How does a protein grip a surface where oily side chains, charged groups and bare backbone lie side by side? This site on a hemoglobin-like protein poses that problem: burying nonpolar surface is favorable, but polar groups stripped of water need new partners. Our binder is a nanobody, with binding loops CDR1, CDR2 and CDR3. Every structure and binding outcome here is computed, not measured.

Target: MSGGAHEDVPLGPDNTPYDSMGGEARVRLLADTFYEVMDRNPEFQGIRALHPDDLGTSRDKFFQFLSGWLGGPQLYIQQHGHPRLRMRHAPFPIGESERDQWLGCMAEAMDEMSISGQLRTFLDARFAQVADFMRNRG

Starting binder: EVQLVESGGGVVQPGRSLRLSCAASGFTISDYYMHWVRQAPGKGLEWIGNINIWDQSAYNPSLKSLVTISRDDSTNTLYLQMNSLRAEDTAIYYCARDRYGLGDLQYWGKGTLVTVSS

The two are predicted to dock like this:
């Protein structure tokens, strides 16, 4: 499903990952699916324990961030200001286990959504870079 | 070596416009999220906006109608256009680089001072 309609157009300003994924509905589904996987799969309990019992706010903020990050509307910034300036000042213990769990959780979510092709290749690489960067801060 | 050098600051009358430049070296600015941040005297950092790797700009909602961020890839230069300047716009203005779009502003320029004085 995802990636098929845009397989011949390279990702970029004219075919952003947001566009390639199918826009708002699909990006929101990715954010929701990611947290559903985290909540239900015991392999990801380590990262689940870092979140509150009610994941509603986490889902919404993640969706808003992903929208802009993938080249769609800049929802997080418009609603909350600079998304990560605060986090630069709040140390966060991320080890190899938490990185691996996060990546595994995201991969399972993308699998459930049938995200494949050049979009999947881009997201796999980009998420790996971000997760490894977050680990090095710990 | 990654370097960011802001310029174009100075004393300007209220109601005027001013364009700041940020010359980047050691990297290609279109591969990164580039930000403008300011600090008024005695105040904390205030995020102005950014331009992302998808060539889209986003702004602090309180400043959106007053500023424009752009870049010129051929000169590797980031710009901040400010209009209808007010005394409260007096600040040191910084450009900063953010590799992943996560707001981690690891590399900063030294800043350029803008003083809006009637």
């Amino acid at each position: 499903m995802s990636g098929g309609a845009h397989e011949d157009v390279p990702l970029g300003p004219d075919n952003t990952p947001y566009d390639s994924m199918g826009g708002e509905a699909r990006v929101r589904l990715l954010a929701d699916t990611f947290y559903e996987v985290m909540d239900r799969n015991p392999e990801f309990q380590g990262i689940r324990a870092l979140h509150p019992d009610d994941l509603g706010t986490s889902r919404d903020k993640f969706f808003q961030f992903l929208s802009g990050w993938l080249g769609g509307p800049q929802l997080y910034i418009q609603q909350h200001g600079h998304p990560r300036l605060r986090m630069r000042h709040a140390p966060f213990p991320i080890g190899e286990s938490e990185r691996d769990q996060w990546l595994g959780c995201m991969a399972e979510a993308m699998d459930e959504m049938s995200i494949s092709g050049q979009l999947r290749t881009f997201l796999d690489a980009r998420f790996a870079q971000v997760a490894d960067f977050m680990r090095n801060r710990g | 070596e990654v370097q960011l050098v802001e310029s174009g600051g100075g004393v300007v009358q209220p109601g005027r416009s001013l364009r700041l430049s940020c010359a980047a070296s050691g990297f290609t600015i279109s591969d990164y999220y580039m930000h403008w941040v300011r600090q008024a005297p005695g105040k904390g950092l205030e995020w102005i906006g950014n331009i992302n790797i998808w060539d889209q700009s986003a702004y602090n909602p309180s400043l959106k109608s007053l500023v424009t961020i752009s870049r010129d890839d051929s000169t590797n230069t980031l710009y901040l256009q400010m209009n209808s300047l007010r005394a409260e716009d007096t600040a040191i203005y910084y450009c900063a680089r953010d590799r992943y779009g996560l707001g981690d502003l690891q590399y900063w320029g030294k800043g350029t001072l803008v003083t809006v004085s009637s």

Numbering is sequential along each chain, not by an antibody scheme. Each trial mutates the working design, the best binder so far.

## Trial 1: Position 100

What happens if we change tyrosine 100 to proline in CDR3?

Prediction: The variant ranks lower and is dropped. Tyr100 lies against target Gln129, Val130 and Phe133, and its backbone hydrogen-bonds to target Trp69. Proline yields no reliable pose, perhaps because it removes the aromatic ring and constrains the backbone.

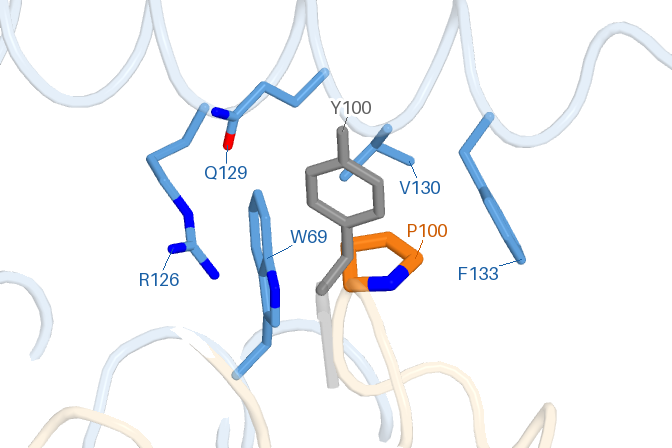
Tyrosine 100 (gray) to proline (orange), with target residues including Trp69 and Phe133 in blue. Here and below, any dashes link polar atoms that lie close in one sampled model; the text follows the consensus of the predictions, so the two can differ.

## Trial 2: Positions 53 and 100

What about isoleucine 53 to valine with tyrosine 100 to arginine?

Prediction: This pair ranks far lower, so the starting design stays. Ile53 in CDR2 only grazes target Arg126, and the variant cannot be placed with confidence. A charge replacing Tyr100's ring is the likelier culprit, but neither mutation is tested alone.

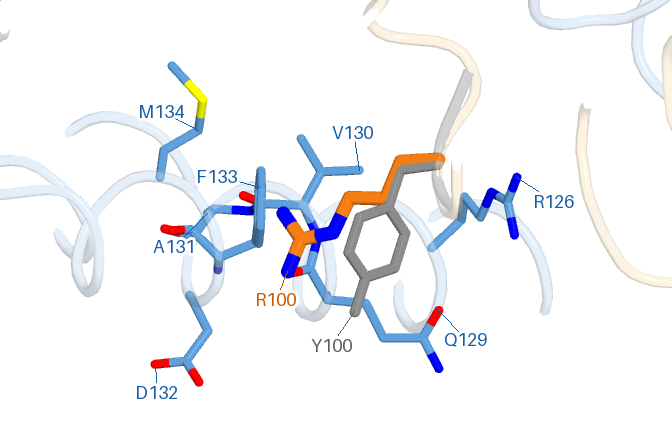
Tyrosine 100 to arginine, overlaid on the earlier pose, near target Arg126 and Phe133.

## Trial 3: Position 59

Does changing tyrosine 59 to asparagine in CDR2 matter?

Prediction: It ranks higher, and Asn59 joins the working design. Both side chains merely brush target Ile77, so the contacts do not explain the gain.

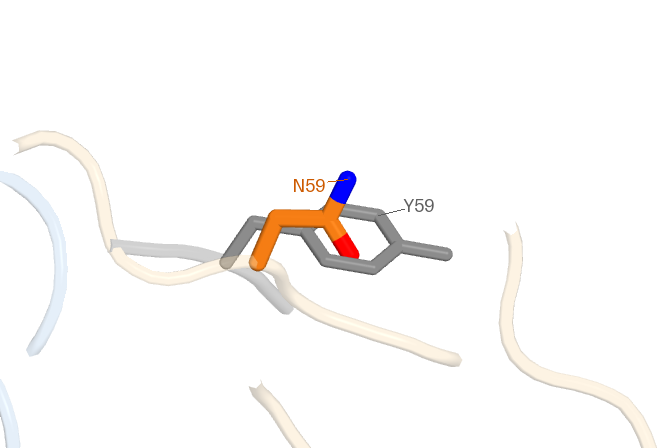
Tyrosine 59 to asparagine, with no target residue close enough to draw.

## Trial 4: Position 52

How does asparagine 52 to histidine, also in CDR2, fare?

Prediction: It ranks far lower, and Asn52 stays. Asparagine skims target Gly68 and Gln74, whereas histidine hydrogen-bonds to the backbone of target Gly68 and Trp69. Binder Asp104 gains contact with target Arg86, but binder Trp54 loses its bond to Trp69. The larger ring may make its bonds at a neighbor's expense.

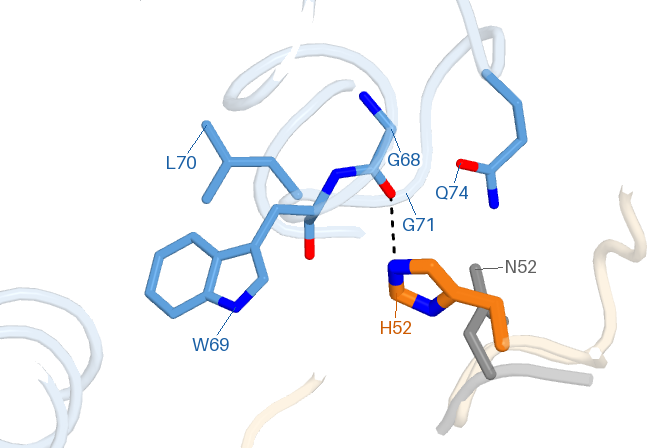
Asparagine 52 to histidine, beside target Gly68, Trp69 and Gln74.

## Trial 5: Position 102

Suppose we change leucine 102 to tryptophan in CDR3?

Prediction: The design ranks far lower, and we keep leucine. Leu102 nestles among target Phe65, Leu85, Val130, Phe133 and Met134, pairing backbones with Leu85. Tryptophan gives no dependable pose and is probably too bulky for this nonpolar pocket.

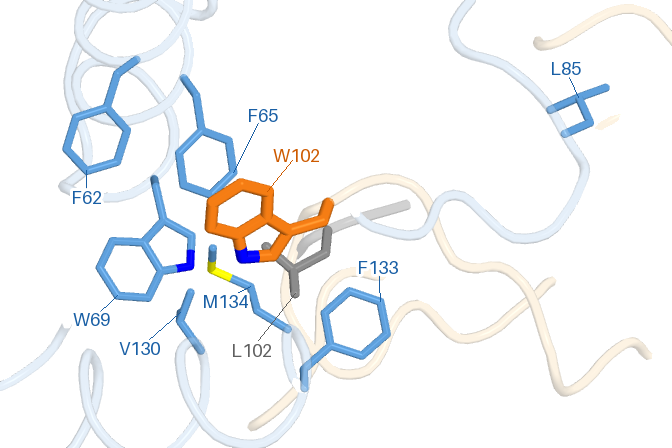
Leucine 102 to tryptophan, among target Phe65, Leu85 and Met134.

## Trial 6: Positions 58 and 99

What follows from alanine 58 to valine plus arginine 99 to aspartate?

Prediction: The pair ranks far higher, and both are carried forward. In CDR2, either residue 58 touches target Gln74 and Ile77; in CDR3, either residue 99 scarcely reaches target Arg126. Binder Trp47 gains a hydrogen bond to target His82, Asp55 meets target Pro13, and Leu102 pairs backbones with target Arg84, while Tyr100 leaves target Val130. Reversing the charge near Arg126 may relieve repulsion, though this trial cannot separate the mutations.

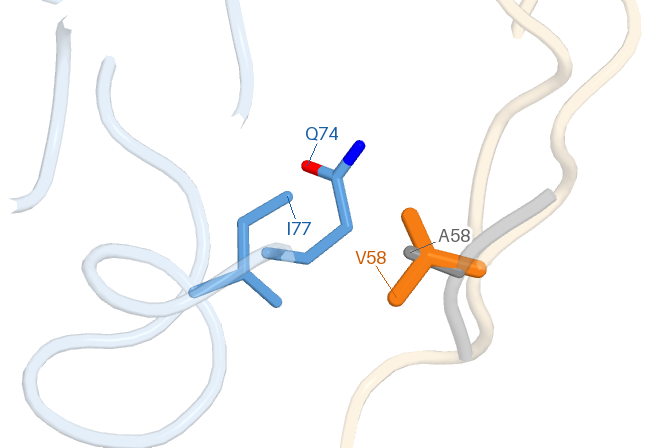
Alanine 58 to valine, beside target Gln74 and Ile77.

## Trial 7: Position 58

What if we return valine 58 to alanine?

Prediction: The ranking is about level, and Val58 remains. Alanine still touches target Gln74 and Ile77, and binder Pro61 picks up target Gly81. Since the previous gain survives without valine, it appears to belong to Asp99.

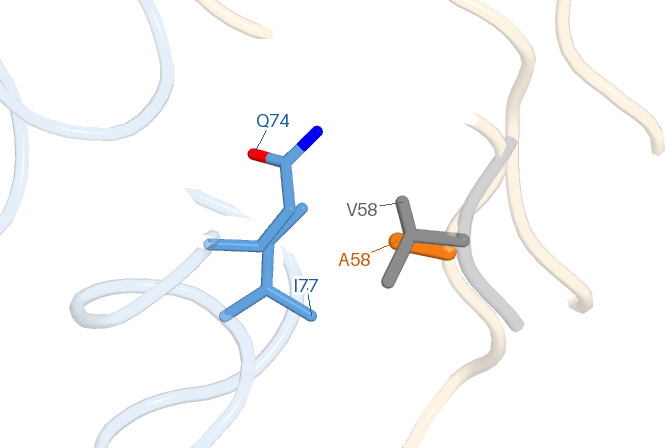
Valine 58 to alanine, beside target Gln74 and Ile77.

## Trial 8: Position 54

Where does tryptophan 54 to histidine in CDR2 leave us?

Prediction: Far lower in rank, so Trp54 is retained. It contacts target Gly12, Thr16, Pro17, Leu70, Gly71 and Phe122, and hydrogen-bonds to the backbone of target Trp69. No convincing pose emerges with histidine, whose smaller, more polar ring presumably cannot fill this space.

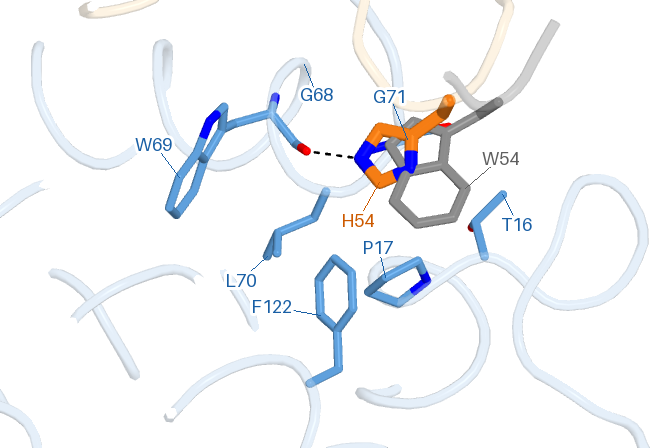
Tryptophan 54 to histidine, near target Pro17, Leu70 and Phe122.

## Trial 9: Position 106

What does glutamine 106 to tyrosine do in CDR3?

Prediction: It ranks lower and is set aside. Both residues rest on target Phe133, but binder Leu102 loses its backbone bond to target Arg84. The added ring may nudge the loop out of alignment.

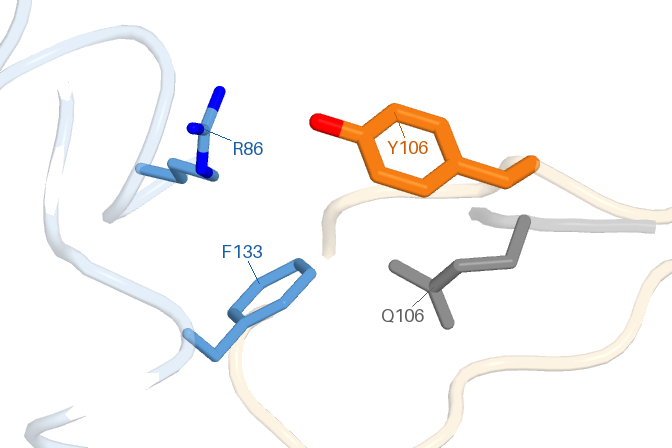
Glutamine 106 to tyrosine, near target Arg86 and Phe133.

## Trial 10: Position 33

How does CDR1 respond to tyrosine 33 to valine?

Prediction: The rank hardly moves, and the working design is unchanged. Tyr33 only brushes target Gly68, Trp69 and Arg126, so there seems little to lose. Valine makes no lasting contact, while binder Gln56 gains a hydrogen bond to target Gln74.

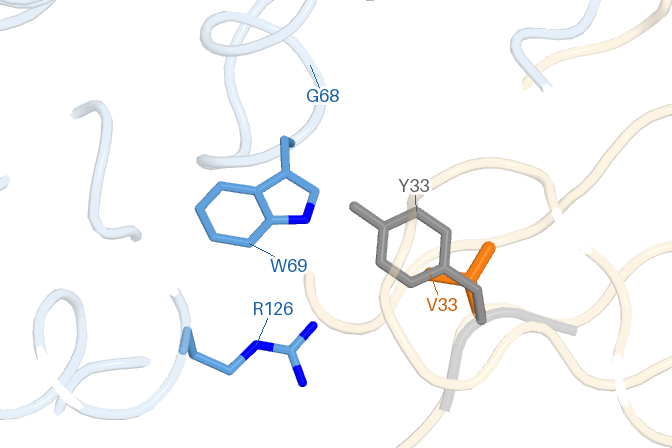
Tyrosine 33 to valine, near target Gly68, Trp69 and Arg126.

## Trial 11: Position 103

And glycine 103 to asparagine in CDR3?

Prediction: This ranks far lower, so glycine stays. Its backbone hydrogen-bonds to target His82; asparagine instead touches target Pro83 and pairs backbones with target Arg86. Binder Val37 and Trp47 gain packing on this target loop, but Trp47 loses its bond to His82, and Leu102 its backbone bonds to target Arg84 and Leu85. A side chain here seems to force a poorer alignment of the loops.

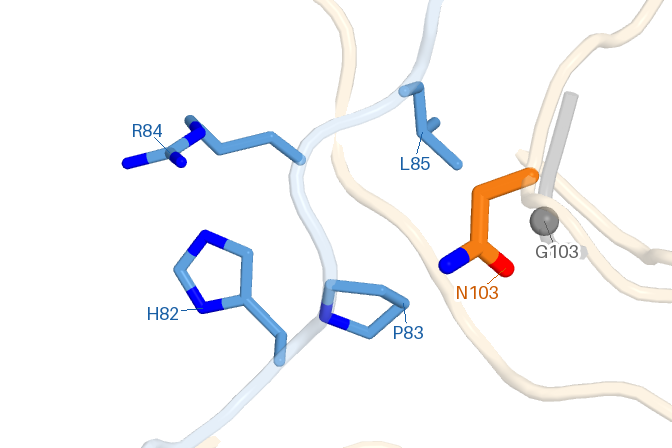
Glycine 103 to asparagine, beside target His82, Pro83, Arg84 and Leu85.

## Trial 12: Positions 54 and 100

What comes of tryptophan 54 to phenylalanine with tyrosine 100 to phenylalanine?

Prediction: The variant ranks lower, and neither is kept. Phe100 preserves tyrosine's contacts. Phe54 loses target Phe122 and the bond to target Trp69, having no ring NH to donate, and binder Asp55 leaves target Pro13. That points toward position 54 without isolating it.

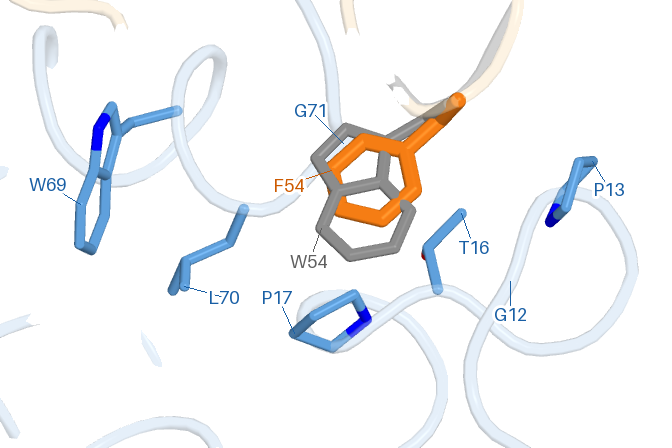
Tryptophan 54 to phenylalanine, near target Pro17, Trp69 and Leu70.

## Trial 13: Positions 59 and 102

How about asparagine 59 to leucine with leucine 102 to serine?

Prediction: Together they rank far lower and are discarded. Leu59 has no steady contact, and binder Val58 and Pro61 lose target Ile77, among other shifts. Ser102 keeps the backbone bonds but, of leucine's pocket, touches only target Leu85. An underfilled pocket is a plausible cause, although position 59 may contribute.

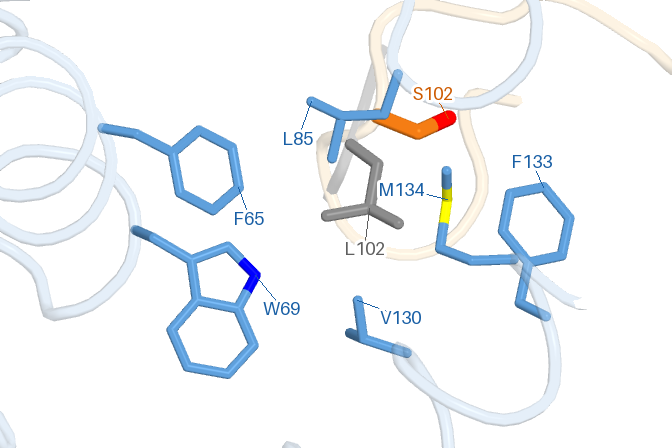
Leucine 102 to serine, among target Phe65, Leu85 and Phe133.

## Trial 14: Position 33

What should we expect from tyrosine 33 to tryptophan?

Prediction: It ranks higher and enters the working design. Where tyrosine makes glancing contacts, Trp33 settles against target Trp69. The larger ring probably spans a gap that neither tyrosine nor valine closes.

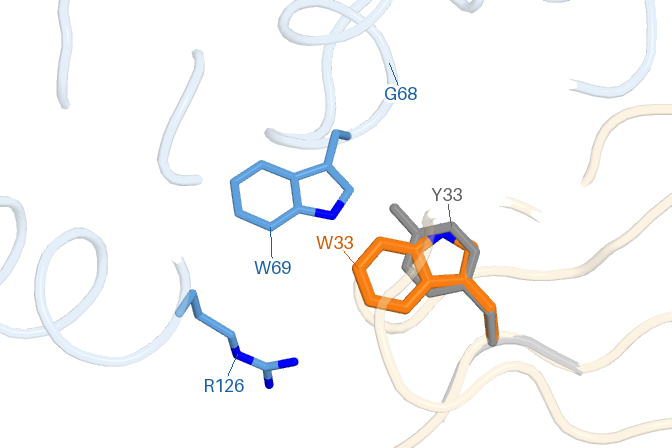
Tyrosine 33 to tryptophan, near target Gly68, Trp69 and Arg126.

## Trial 15: Positions 103 and 104

What if we combine glycine 103 to aspartate with aspartate 104 to asparagine?

Prediction: The result ranks far lower and is not adopted. Asp104 lies against target Arg84, Arg86 and Phe133 and hydrogen-bonds to the backbone of target Leu85, Arg86 and Met87; Asn104 keeps only Phe133. Asp103 trades the bond to target His82 for contact with Pro83, and binder Trp47 and Leu102 lose the same bonds as in trial 11. Losing glycine, moving the charge, or both could be responsible.

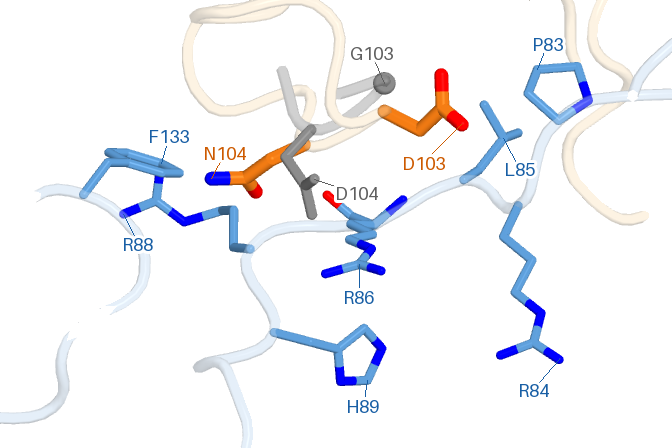
Glycine 103 to aspartate and aspartate 104 to asparagine, near target Pro83, Arg84 and Arg86.

## What the target wants

The best design, from trial 14, carries Trp33, Val58, Asn59 and Asp99. It ranks far higher than the start, with a confidently predicted interface.

Final binder: EVQLVESGGGVVQPGRSLRLSCAASGFTISDYWMHWVRQAPGKGLEWIGNINIWDQSVNNPSLKSLVTISRDDSTNTLYLQMNSLRAEDTAIYYCARDDYGLGDLQYWGKGTLVTVSS

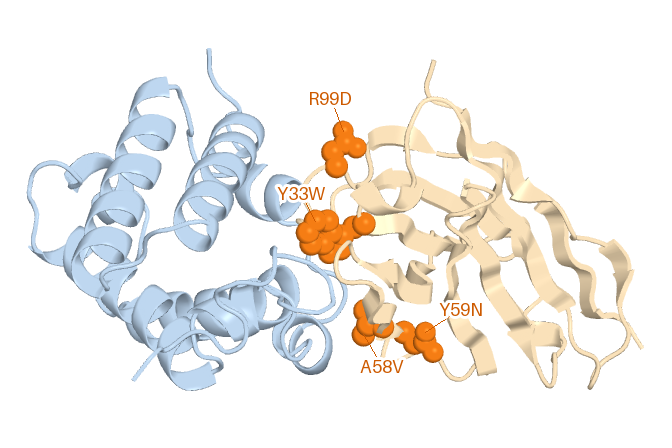
The final complex, with target pale blue, binder pale orange and changed side chains as orange spheres.

The predictions favor nonpolar anchors of fitting size: tryptophan at binder position 54, which both packs and donates a hydrogen bond, and leucine at 102. An aromatic ring at 100 and tryptophan at 33 support them. Along the target's His82 to Arg86 stretch, they favor binder Trp47, glycine at 103 and probably aspartate at 104. Aspartate at 99 and asparagine at 59 are preferred despite scant contact, while 58 accepts alanine or valine.

They disfavor shrinking the anchors, overfilling the pocket at 102, proline at 100, histidine at 52 and tyrosine at 106. New contacts appear a poor bargain here when they cost established hydrogen bonds to the target's backbone.